# Changing a minibinder against bacterial dihydrofolate reductase

The target is bacterial dihydrofolate reductase: MKLTAIVAASDNGVIGRSGELPWRLPADLARFKRLTLGKPVLMGRRTHESIGRPLPGRLNVVVTSGGTPEGCVGARTIDEALELSEVAKAPEVMVIGGAQLYAEALRLCDELLLTRVHGSFEGDAFFHFDPEGWELVAREEIPADEKNAYATTFETWRRVGKGE

The starting minibinder is: MKREEMTVRRALELMIIMPGTPEEEAVLRELERLDREGYERVYVYHPDDGGPPTEVRPYRERR

Backbone model:
């Protein structure tokens, strides 16, 4: 099983503001769908609440000490979530946020799919990434256009020494 | 059928991350039209069984 974090963060590390994305980037959302569909997705309760429903076509696992949201599977810790039979046997499992879950899960991840949103944004949720021990294996620059207001760089990082 | 009030932006984001059936694509196209016409809020309609949204309508006059 490969554990992958997928995240979009601004140049100043912002991933959210009051439970919403600070930007409009439909192309990045379409990529998110493409990369997560058919896979287990791990998220914190606030991220589930921000989406407002289970993501269809994906096993929704919510890491929370509280009750299990309707239509989701609950786990109290990341380790418990990864031990669930449907998660453990999946070829790839996606960590989709929020800030607390990324901070706790990244040490366990084999791969990071990072969209850098170029610009500085106001926000209250942040992504912190230390590239030490990681290798950038691909990058793609995507210009702004009429529907996507900000240029982005999509980066694929792999943890050094895992998956040799 | 259930309905939920939300901003056009929120509804667009919701529909983009759906699997993309023809019915869902039709809802997404309608939301894009409403956004271009300046509507701020919509009603989103979905089946009682919790399935994906099937229809949208403007909630208020254009902004």
């Amino acid at each position: 099983m490969k554990l992958t974090a997928i995240v979009a963060a601004s140049d100043n590390g912002v991933i959210g503001r009051s439970g919403e994305l600070p930007w409009r980037l439909p192309a990045d959302l379409a990529r998110f769908k493409r990369l997560t569909l058919g896979k287990p997705v791990l998220m914190g309760r606030r991220t589930h609440e921000s989406i407002g429903r289970p993501l269809p076509g994906r096993l929704n696992v919510v890491v929370t000490s509280g009750g299990t949201p309707e239509g989701c599977v609950g786990a109290r810790t990341i380790d418990e979530a990864l031990e669930l039979s449907e998660v453990a046997k999946a070829p790839e499992v996606m960590v989709i946020g929020g800030a607390q879950l990324y901070a706790e899960a990244l040490r366990l991840c084999d791969e990071l799919l990072l969209t850098r949103v170029h610009g500085s944004f106001e926000g209250d949720a942040f992504f912190h990434f230390d590239p030490e021990g990681w290798e950038l294996v691909a990058r793609e620059e995507i210009p702004a256009d009429e529907k996507n207001a900000y240029a982005t760089t999509f980066e694929t990082w792999r943890r050094v020494g895992k998956g040799e | 059928m259930k309905r939920e009030e939300m901003t056009v932006r929120r509804a667009l984001e919701l529909m983009i991350i759906m699997p993309g059936t023809p019915e869902e694509e039709a809802v997404l196209r309608e939301l894009e039209r409403l956004d271009r016409e300046g509507y701020e809020r919509v009603y989103v309609y979905h089946p009682d069984d919790g399935g994906p949204p099937t229809e949208v309508r403007p909630y208020r006059e254009r902004r």

Every structure and every shift in binding described here is a computed prediction, not a measurement.

## Round 1: G20L

Is the G20L variant predicted to bind more strongly or more weakly than the starting design? More strongly. Neither glycine nor leucine at this binder loop position makes a steady contact with the target, so the contacts do not explain the gain. Leucine may help by restricting a flexible backbone. This variant becomes the incumbent, the design on which the next change is made.

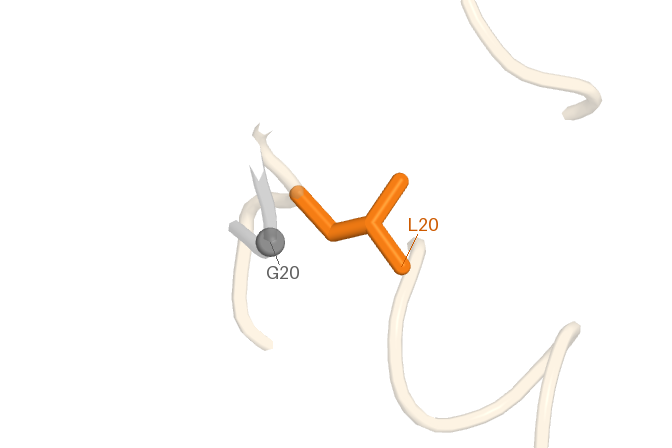
G20L, with the old residue in gray and the new in orange; target residues, blue when present, are too distant to be drawn. These views use one predicted model apiece and draw its polar contacts as dashes; only those that persist from model to model count as bonds in the text.

## Round 2: P19A

What is the predicted effect of P19A on binding? Positive, and large. The binder's Pro19 rests against target Leu37 and Pro56. Ala19 instead makes a backbone hydrogen bond to target Lys33, replacing the one from binder Met18. The binder's Leu20 now covers Leu37 and Pro56, and its Pro52 also reaches Pro56. Removing the rigid proline ring plausibly lets the loop settle with leucine on this hydrophobic patch. P19A joins G20L in the incumbent.

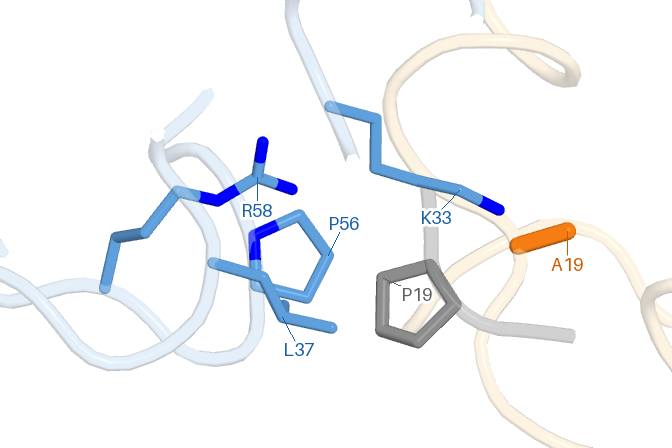
P19A with target Lys33, Leu37, Pro56 and Arg58.

## Round 3: R41E

Which direction does predicted binding move with R41E? Nowhere; it stays flat. Position 41, on the binder's second strand, has no lasting target contact as arginine or glutamate, which probably explains why reversing its charge matters little. The incumbent keeps Arg41.

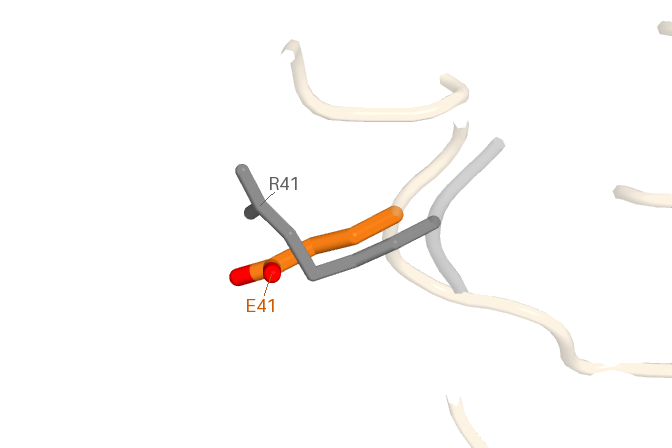
R41E, with no target residue near enough to show.

## Round 4: I16E

Is the I16E variant expected to be a stronger or weaker binder than the incumbent? Weaker. Ile16, on the binder's first helix, lies against target Pro26, Leu29 and Ala30. Glutamate keeps those neighbors, but their nonpolar side chains probably offer little compensation for partly burying a charge. A new salt bridge from binder Glu32 to target Lys147 does not rescue the variant.

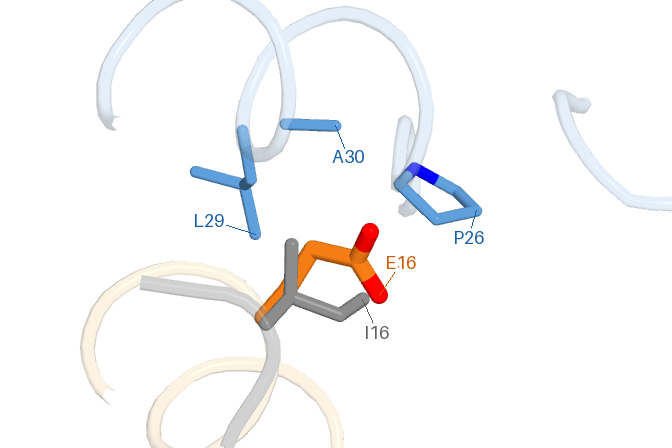
I16E with target Pro26, Leu29 and Ala30.

## Round 5: L14F

What effect does L14F have on modelled binding? A strongly negative one. Leu14, on the binder's first helix, touches target Ile51, whereas phenylalanine lies against target Arg53. Binder Gly50 gains a backbone hydrogen bond to Arg53, but binder Glu4 loses its salt bridge to that arginine, and binder Arg10 loses its hydrogen bonds to the backbone of target Ser50 and Ile51. The ring appears to disrupt the surrounding polar network.

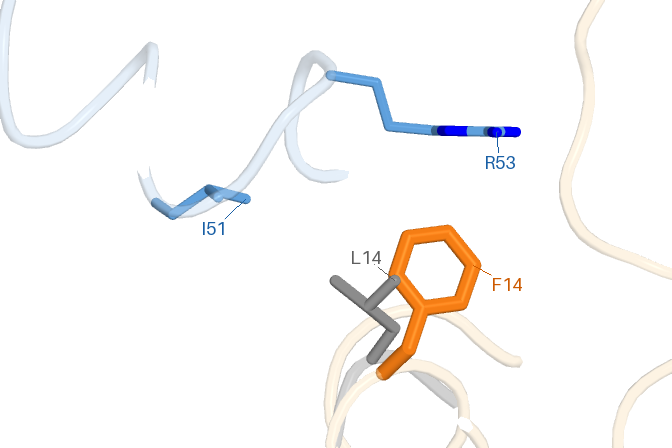
L14F with target Ile51 and Arg53.

## Round 6: I17F

Which way does computed binding move with I17F? Sharply downward. Either side chain on the binder's first helix meets target Leu29, Phe32 and Leu55, and the backbone hydrogen bond to target Arg58 persists. Binder Ile16 even adds a backbone hydrogen bond to target Lys33. The contacts leave the drop unexplained, though the ring may fit this hydrophobic site poorly.

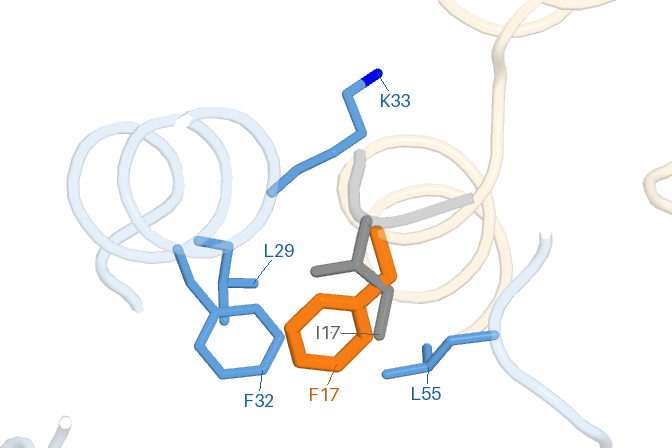
I17F with target Leu29, Phe32, Lys33 and Leu55.

## Round 7: L20G

Does L20G make for stronger or weaker predicted binding? Much weaker. The binder's Leu20 covers target Leu37 and Pro56, while glycine only grazes target Lys33. This undoes the first change with Ala19 in place, and suggests that much of the benefit of P19A depends on having leucine next door. Leu20 stays.

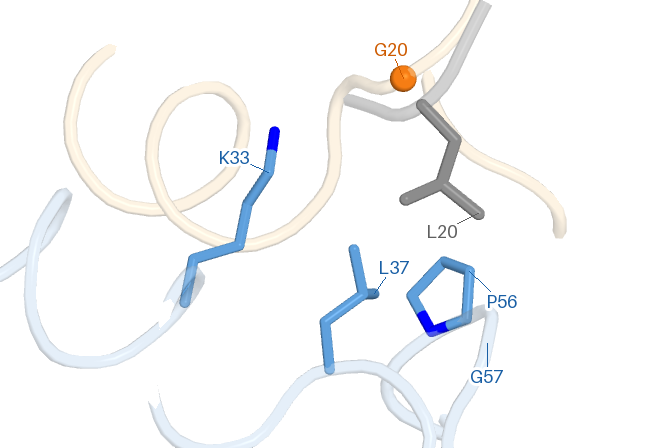
L20G with target Lys33, Leu37, Pro56 and Gly57.

## Round 8: L14W

What is the expected effect of L14W on binding? Negative, by a wide margin. Like phenylalanine, tryptophan trades leucine's contact with target Ile51 for one with target Arg53, and binder Arg10 loses its hydrogen bond to the Ile51 backbone. Although binder Met18 gains contact with target Leu55, a large ring again seems ill suited here.

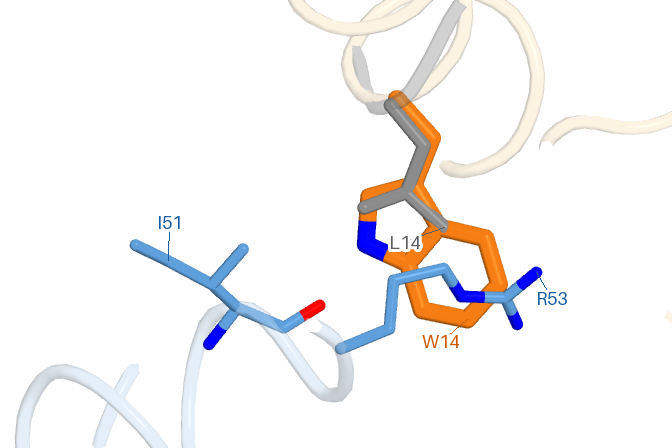
L14W with target Ile51 and Arg53.

## Round 9: R36E

Where does predicted binding go with R36E? It stays about level. Arg36, on the binder's second helix, has no steady partner on the target. Glutamate complements the charge of target Lys147 but only brushes it, and the incumbent stands.

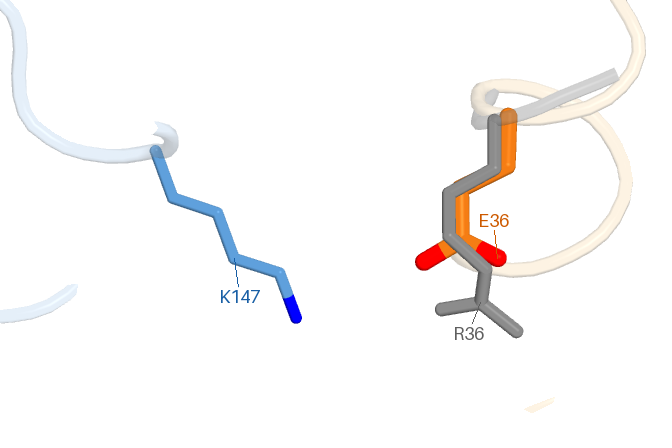
R36E with target Lys147.

## Round 10: H46S

Is the H46S variant modelled as a stronger or weaker binder than the incumbent? Stronger. His46, on the binder's second strand, makes only glancing contact with target Arg53, whereas serine forms a hydrogen bond to it. The small hydroxyl side chain probably reaches a bonding geometry that the histidine ring does not. The incumbent now carries G20L+P19A+H46S.

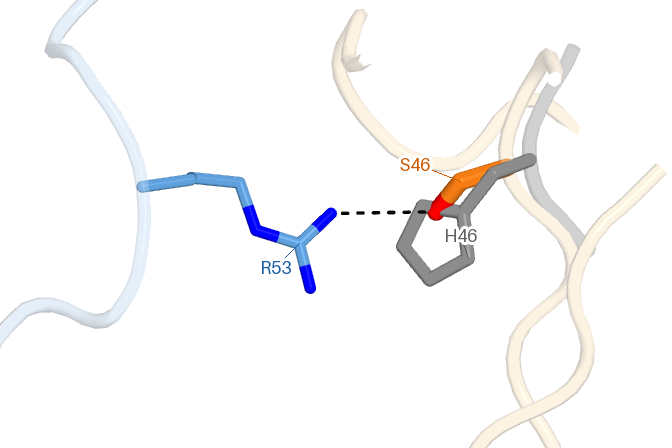
H46S with target Arg53.

## Round 11: V42A

What is the predicted effect of V42A? Neutral. Neither valine nor alanine at this position on the binder's second strand holds a target contact, so trimming the side chain seems to take nothing from the interface. Val42 stays.

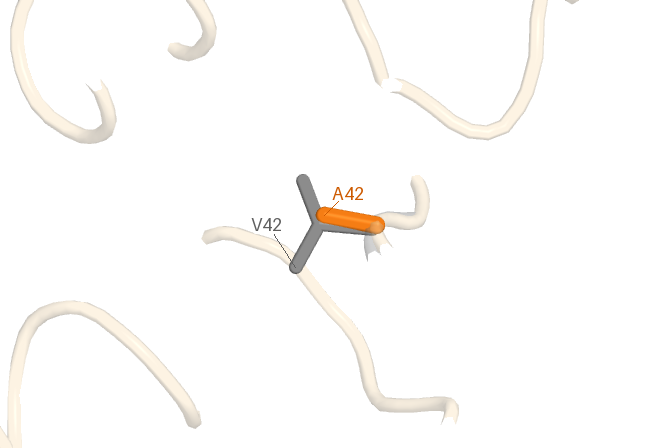
V42A, with no target residue close enough to draw.

## Round 12: R36E

With binder Ser46 in place, which direction does computed binding move with R36E? Neither up nor down. Binder Glu36 now forms a salt bridge with target Lys147, where Arg36 has no steady contact. Such a pair may gain little over leaving both charges in water. The change is not kept.

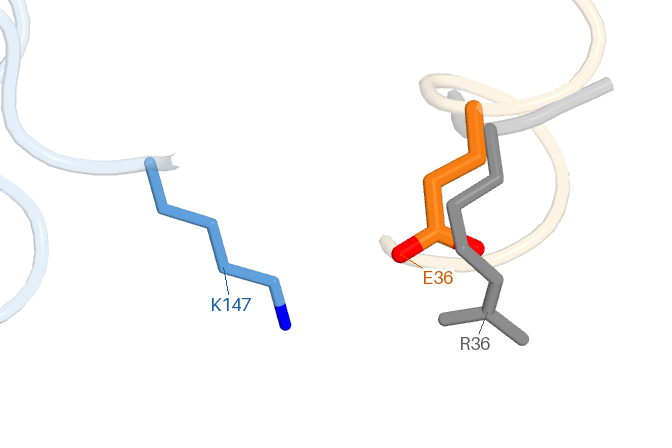
R36E in the Ser46 design, with target Lys147.

## Round 13: G50Q

Is the G50Q variant predicted to be stronger or weaker? Neither; it is about on par with the incumbent. Gly50, in a binder loop, skims target Arg53, while glutamine lies against target Pro54 and Glu70. Binder Gly51 gains a backbone hydrogen bond to Arg53, but binder Leu14 loses touch with target Ile51. The gains and loss may cancel, and Gly50 stays.

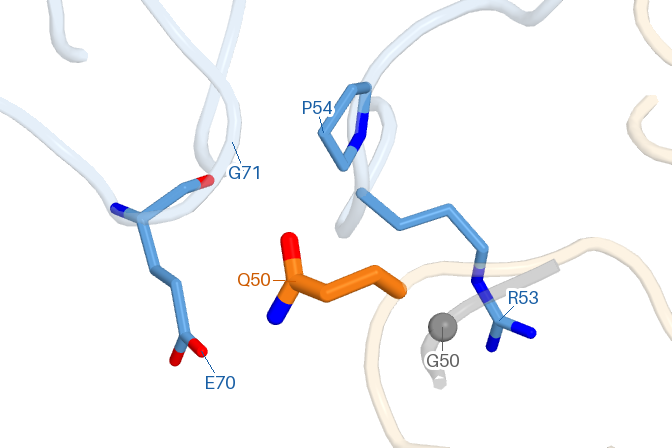
G50Q with target Arg53, Pro54, Glu70 and Gly71.

## Round 14: M18A

What is the effect of M18A on modelled binding? Neutral. Met18, ending the binder's first helix, touches target Arg53 and Pro56. Alanine retains Pro56, while binder Leu14 shifts from target Ile51 to Arg53. The long methionine side chain seems dispensable, but the incumbent is unchanged.

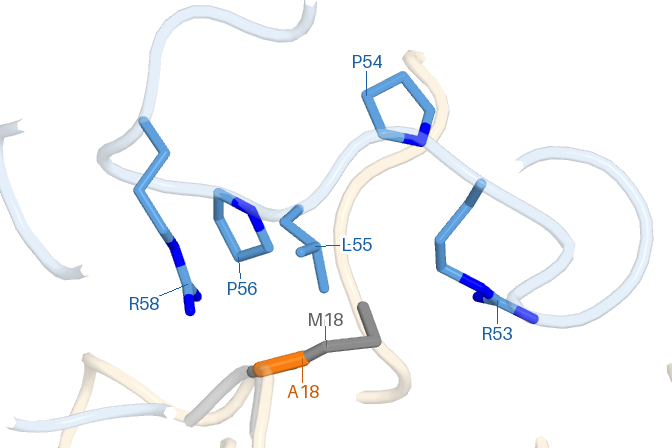
M18A with target Arg53, Pro54, Leu55, Pro56 and Arg58.

## Round 15: S46Y

Which way is binding expected to move with S46Y? Downward. Binder Tyr46 leans against target Arg53 but lacks serine's hydrogen bond, and a new backbone hydrogen bond from binder Ile16 to target Lys33 does not compensate. Together with histidine's showing, this suggests that the site suits a hydroxyl close to the backbone better than a ring.

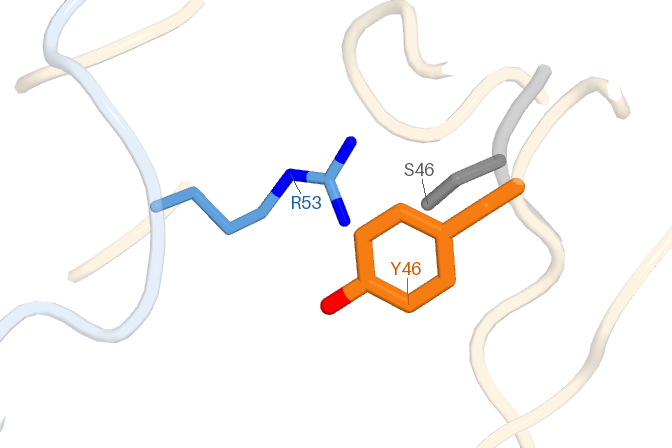
S46Y with target Arg53.

## Round 16: I17Q

Is I17Q predicted to strengthen or weaken binding? To weaken it. Binder Gln17 keeps the contact with target Leu29 and the backbone hydrogen bond to target Arg58, but gives up target Phe32 and Leu55. Binder Met18 picks up Leu55, while binder Leu14 loses target Ile51. A polar amide is probably a poor substitute for isoleucine among these hydrophobic residues.

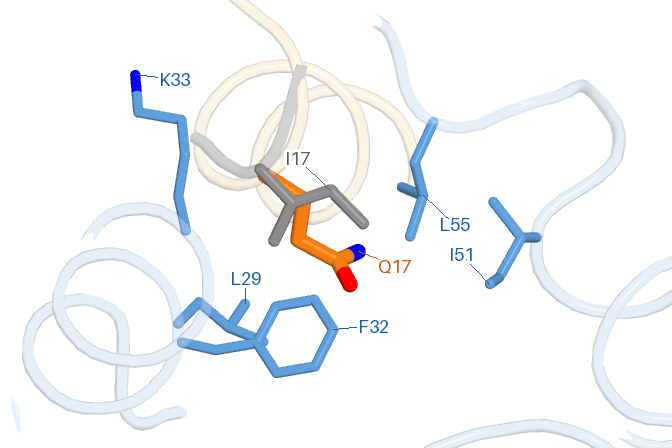
I17Q with target Leu29, Phe32, Lys33, Ile51 and Leu55.

## Round 17: L14Y

What is the computed effect of L14Y on binding? Strongly negative. Binder Tyr14 leaves target Ile51 to lie against target Arg53 and hydrogen-bond with it. Binder Met18 reaches target Leu55, and the backbone of binder Gly51 bonds to Arg53. Yet, as with the other aromatic residues here, binder Arg10 loses its hydrogen bond to the Ile51 backbone, which again points to crowding.

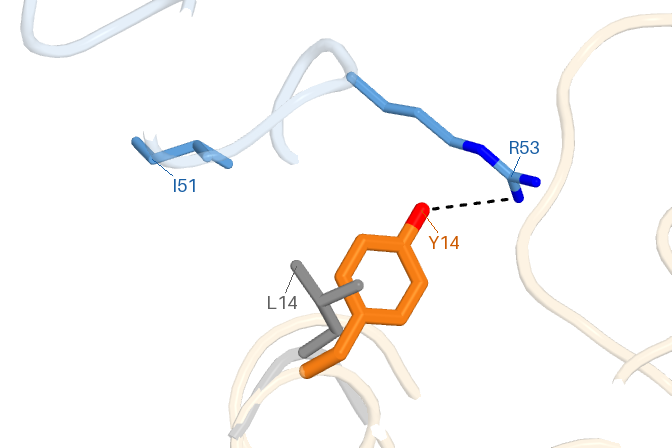
L14Y with target Ile51 and Arg53.

## Round 18: R10L

In which direction does R10L move predicted binding? Downward. Arg10, on the binder's first helix, donates hydrogen bonds to the backbone of target Ser50 and Ile51. Leucine's side chain cannot, and it finds no other steady contact. The drop is smaller than with rings at binder position 14, so those probably do more harm than disturbing Arg10 alone.

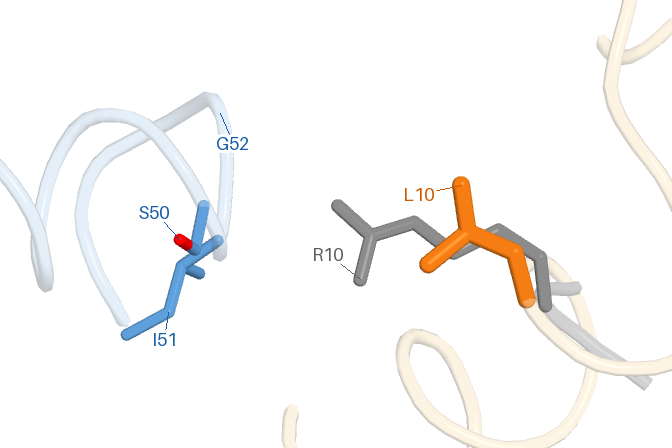
R10L with target Ser50, Ile51 and Gly52.

## Round 19: M18F

Is the M18F variant expected to bind more strongly or more weakly than the incumbent? More weakly. Binder Phe18 keeps methionine's contacts with target Arg53 and Pro56 and adds target Ile51 and Leu55. Binder Ile16 and Gly51 gain backbone hydrogen bonds to target Lys33 and Arg53, respectively. These additions do not explain the loss. Since alanine is tolerated, excess bulk is a possible cause.

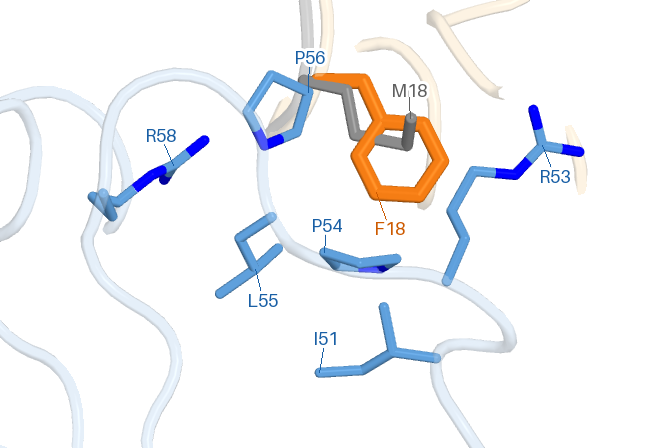
M18F with target Ile51, Arg53, Pro54, Leu55, Pro56 and Arg58.

## What the target asks of a binder

The best design overall carries G20L+P19A+H46S, and is predicted to bind far better than the start, with a confidently modelled interface.

Its sequence is: MKREEMTVRRALELMIIMALTPEEEAVLRELERLDREGYERVYVYSPDDGGPPTEVRPYRERR

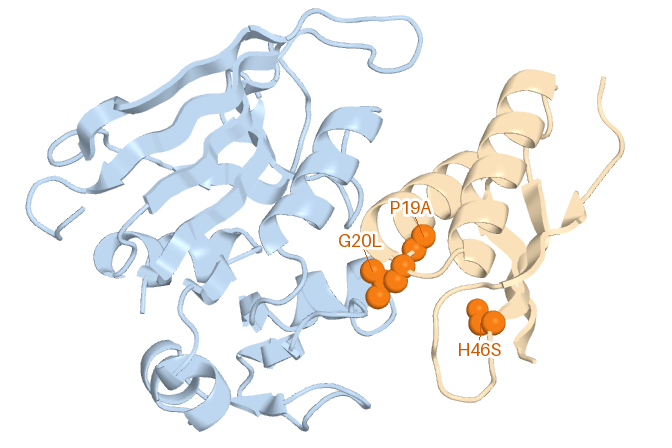
The final complex, with the target pale blue, the binder pale orange and the side chains of G20L+P19A+H46S as orange spheres.

The predictions favor a binder helix with medium-sized aliphatic side chains: Ile16 against target Pro26, Leu29 and Ala30; Ile17 against target Leu29, Phe32 and Leu55; and Leu14 beside target Ile51. In the following binder loop, they favor alanine over proline at 19, with its backbone bonded to target Lys33, and leucine at 20 to cover target Leu37 and Pro56.

Around this hydrophobic center, they favor well-placed polar groups: binder Arg10 for the backbone of target Ser50 and Ile51, and a small binder Ser46 for target Arg53. The model also pairs binder Glu4, Glu25 and Asp35 with target Arg53, Lys33 and Arg24, respectively, and binder Arg9 with the backbone of target Leu21 and Trp23, though no round changes those positions.

The changes tried at binder positions 36, 41, 42 and 50 make little predicted difference. The predictions argue against aromatic rings at 14, 17, 18 and 46, charged or polar replacements at 16 and 17, and glycine at 20, even when a change brings extra contacts.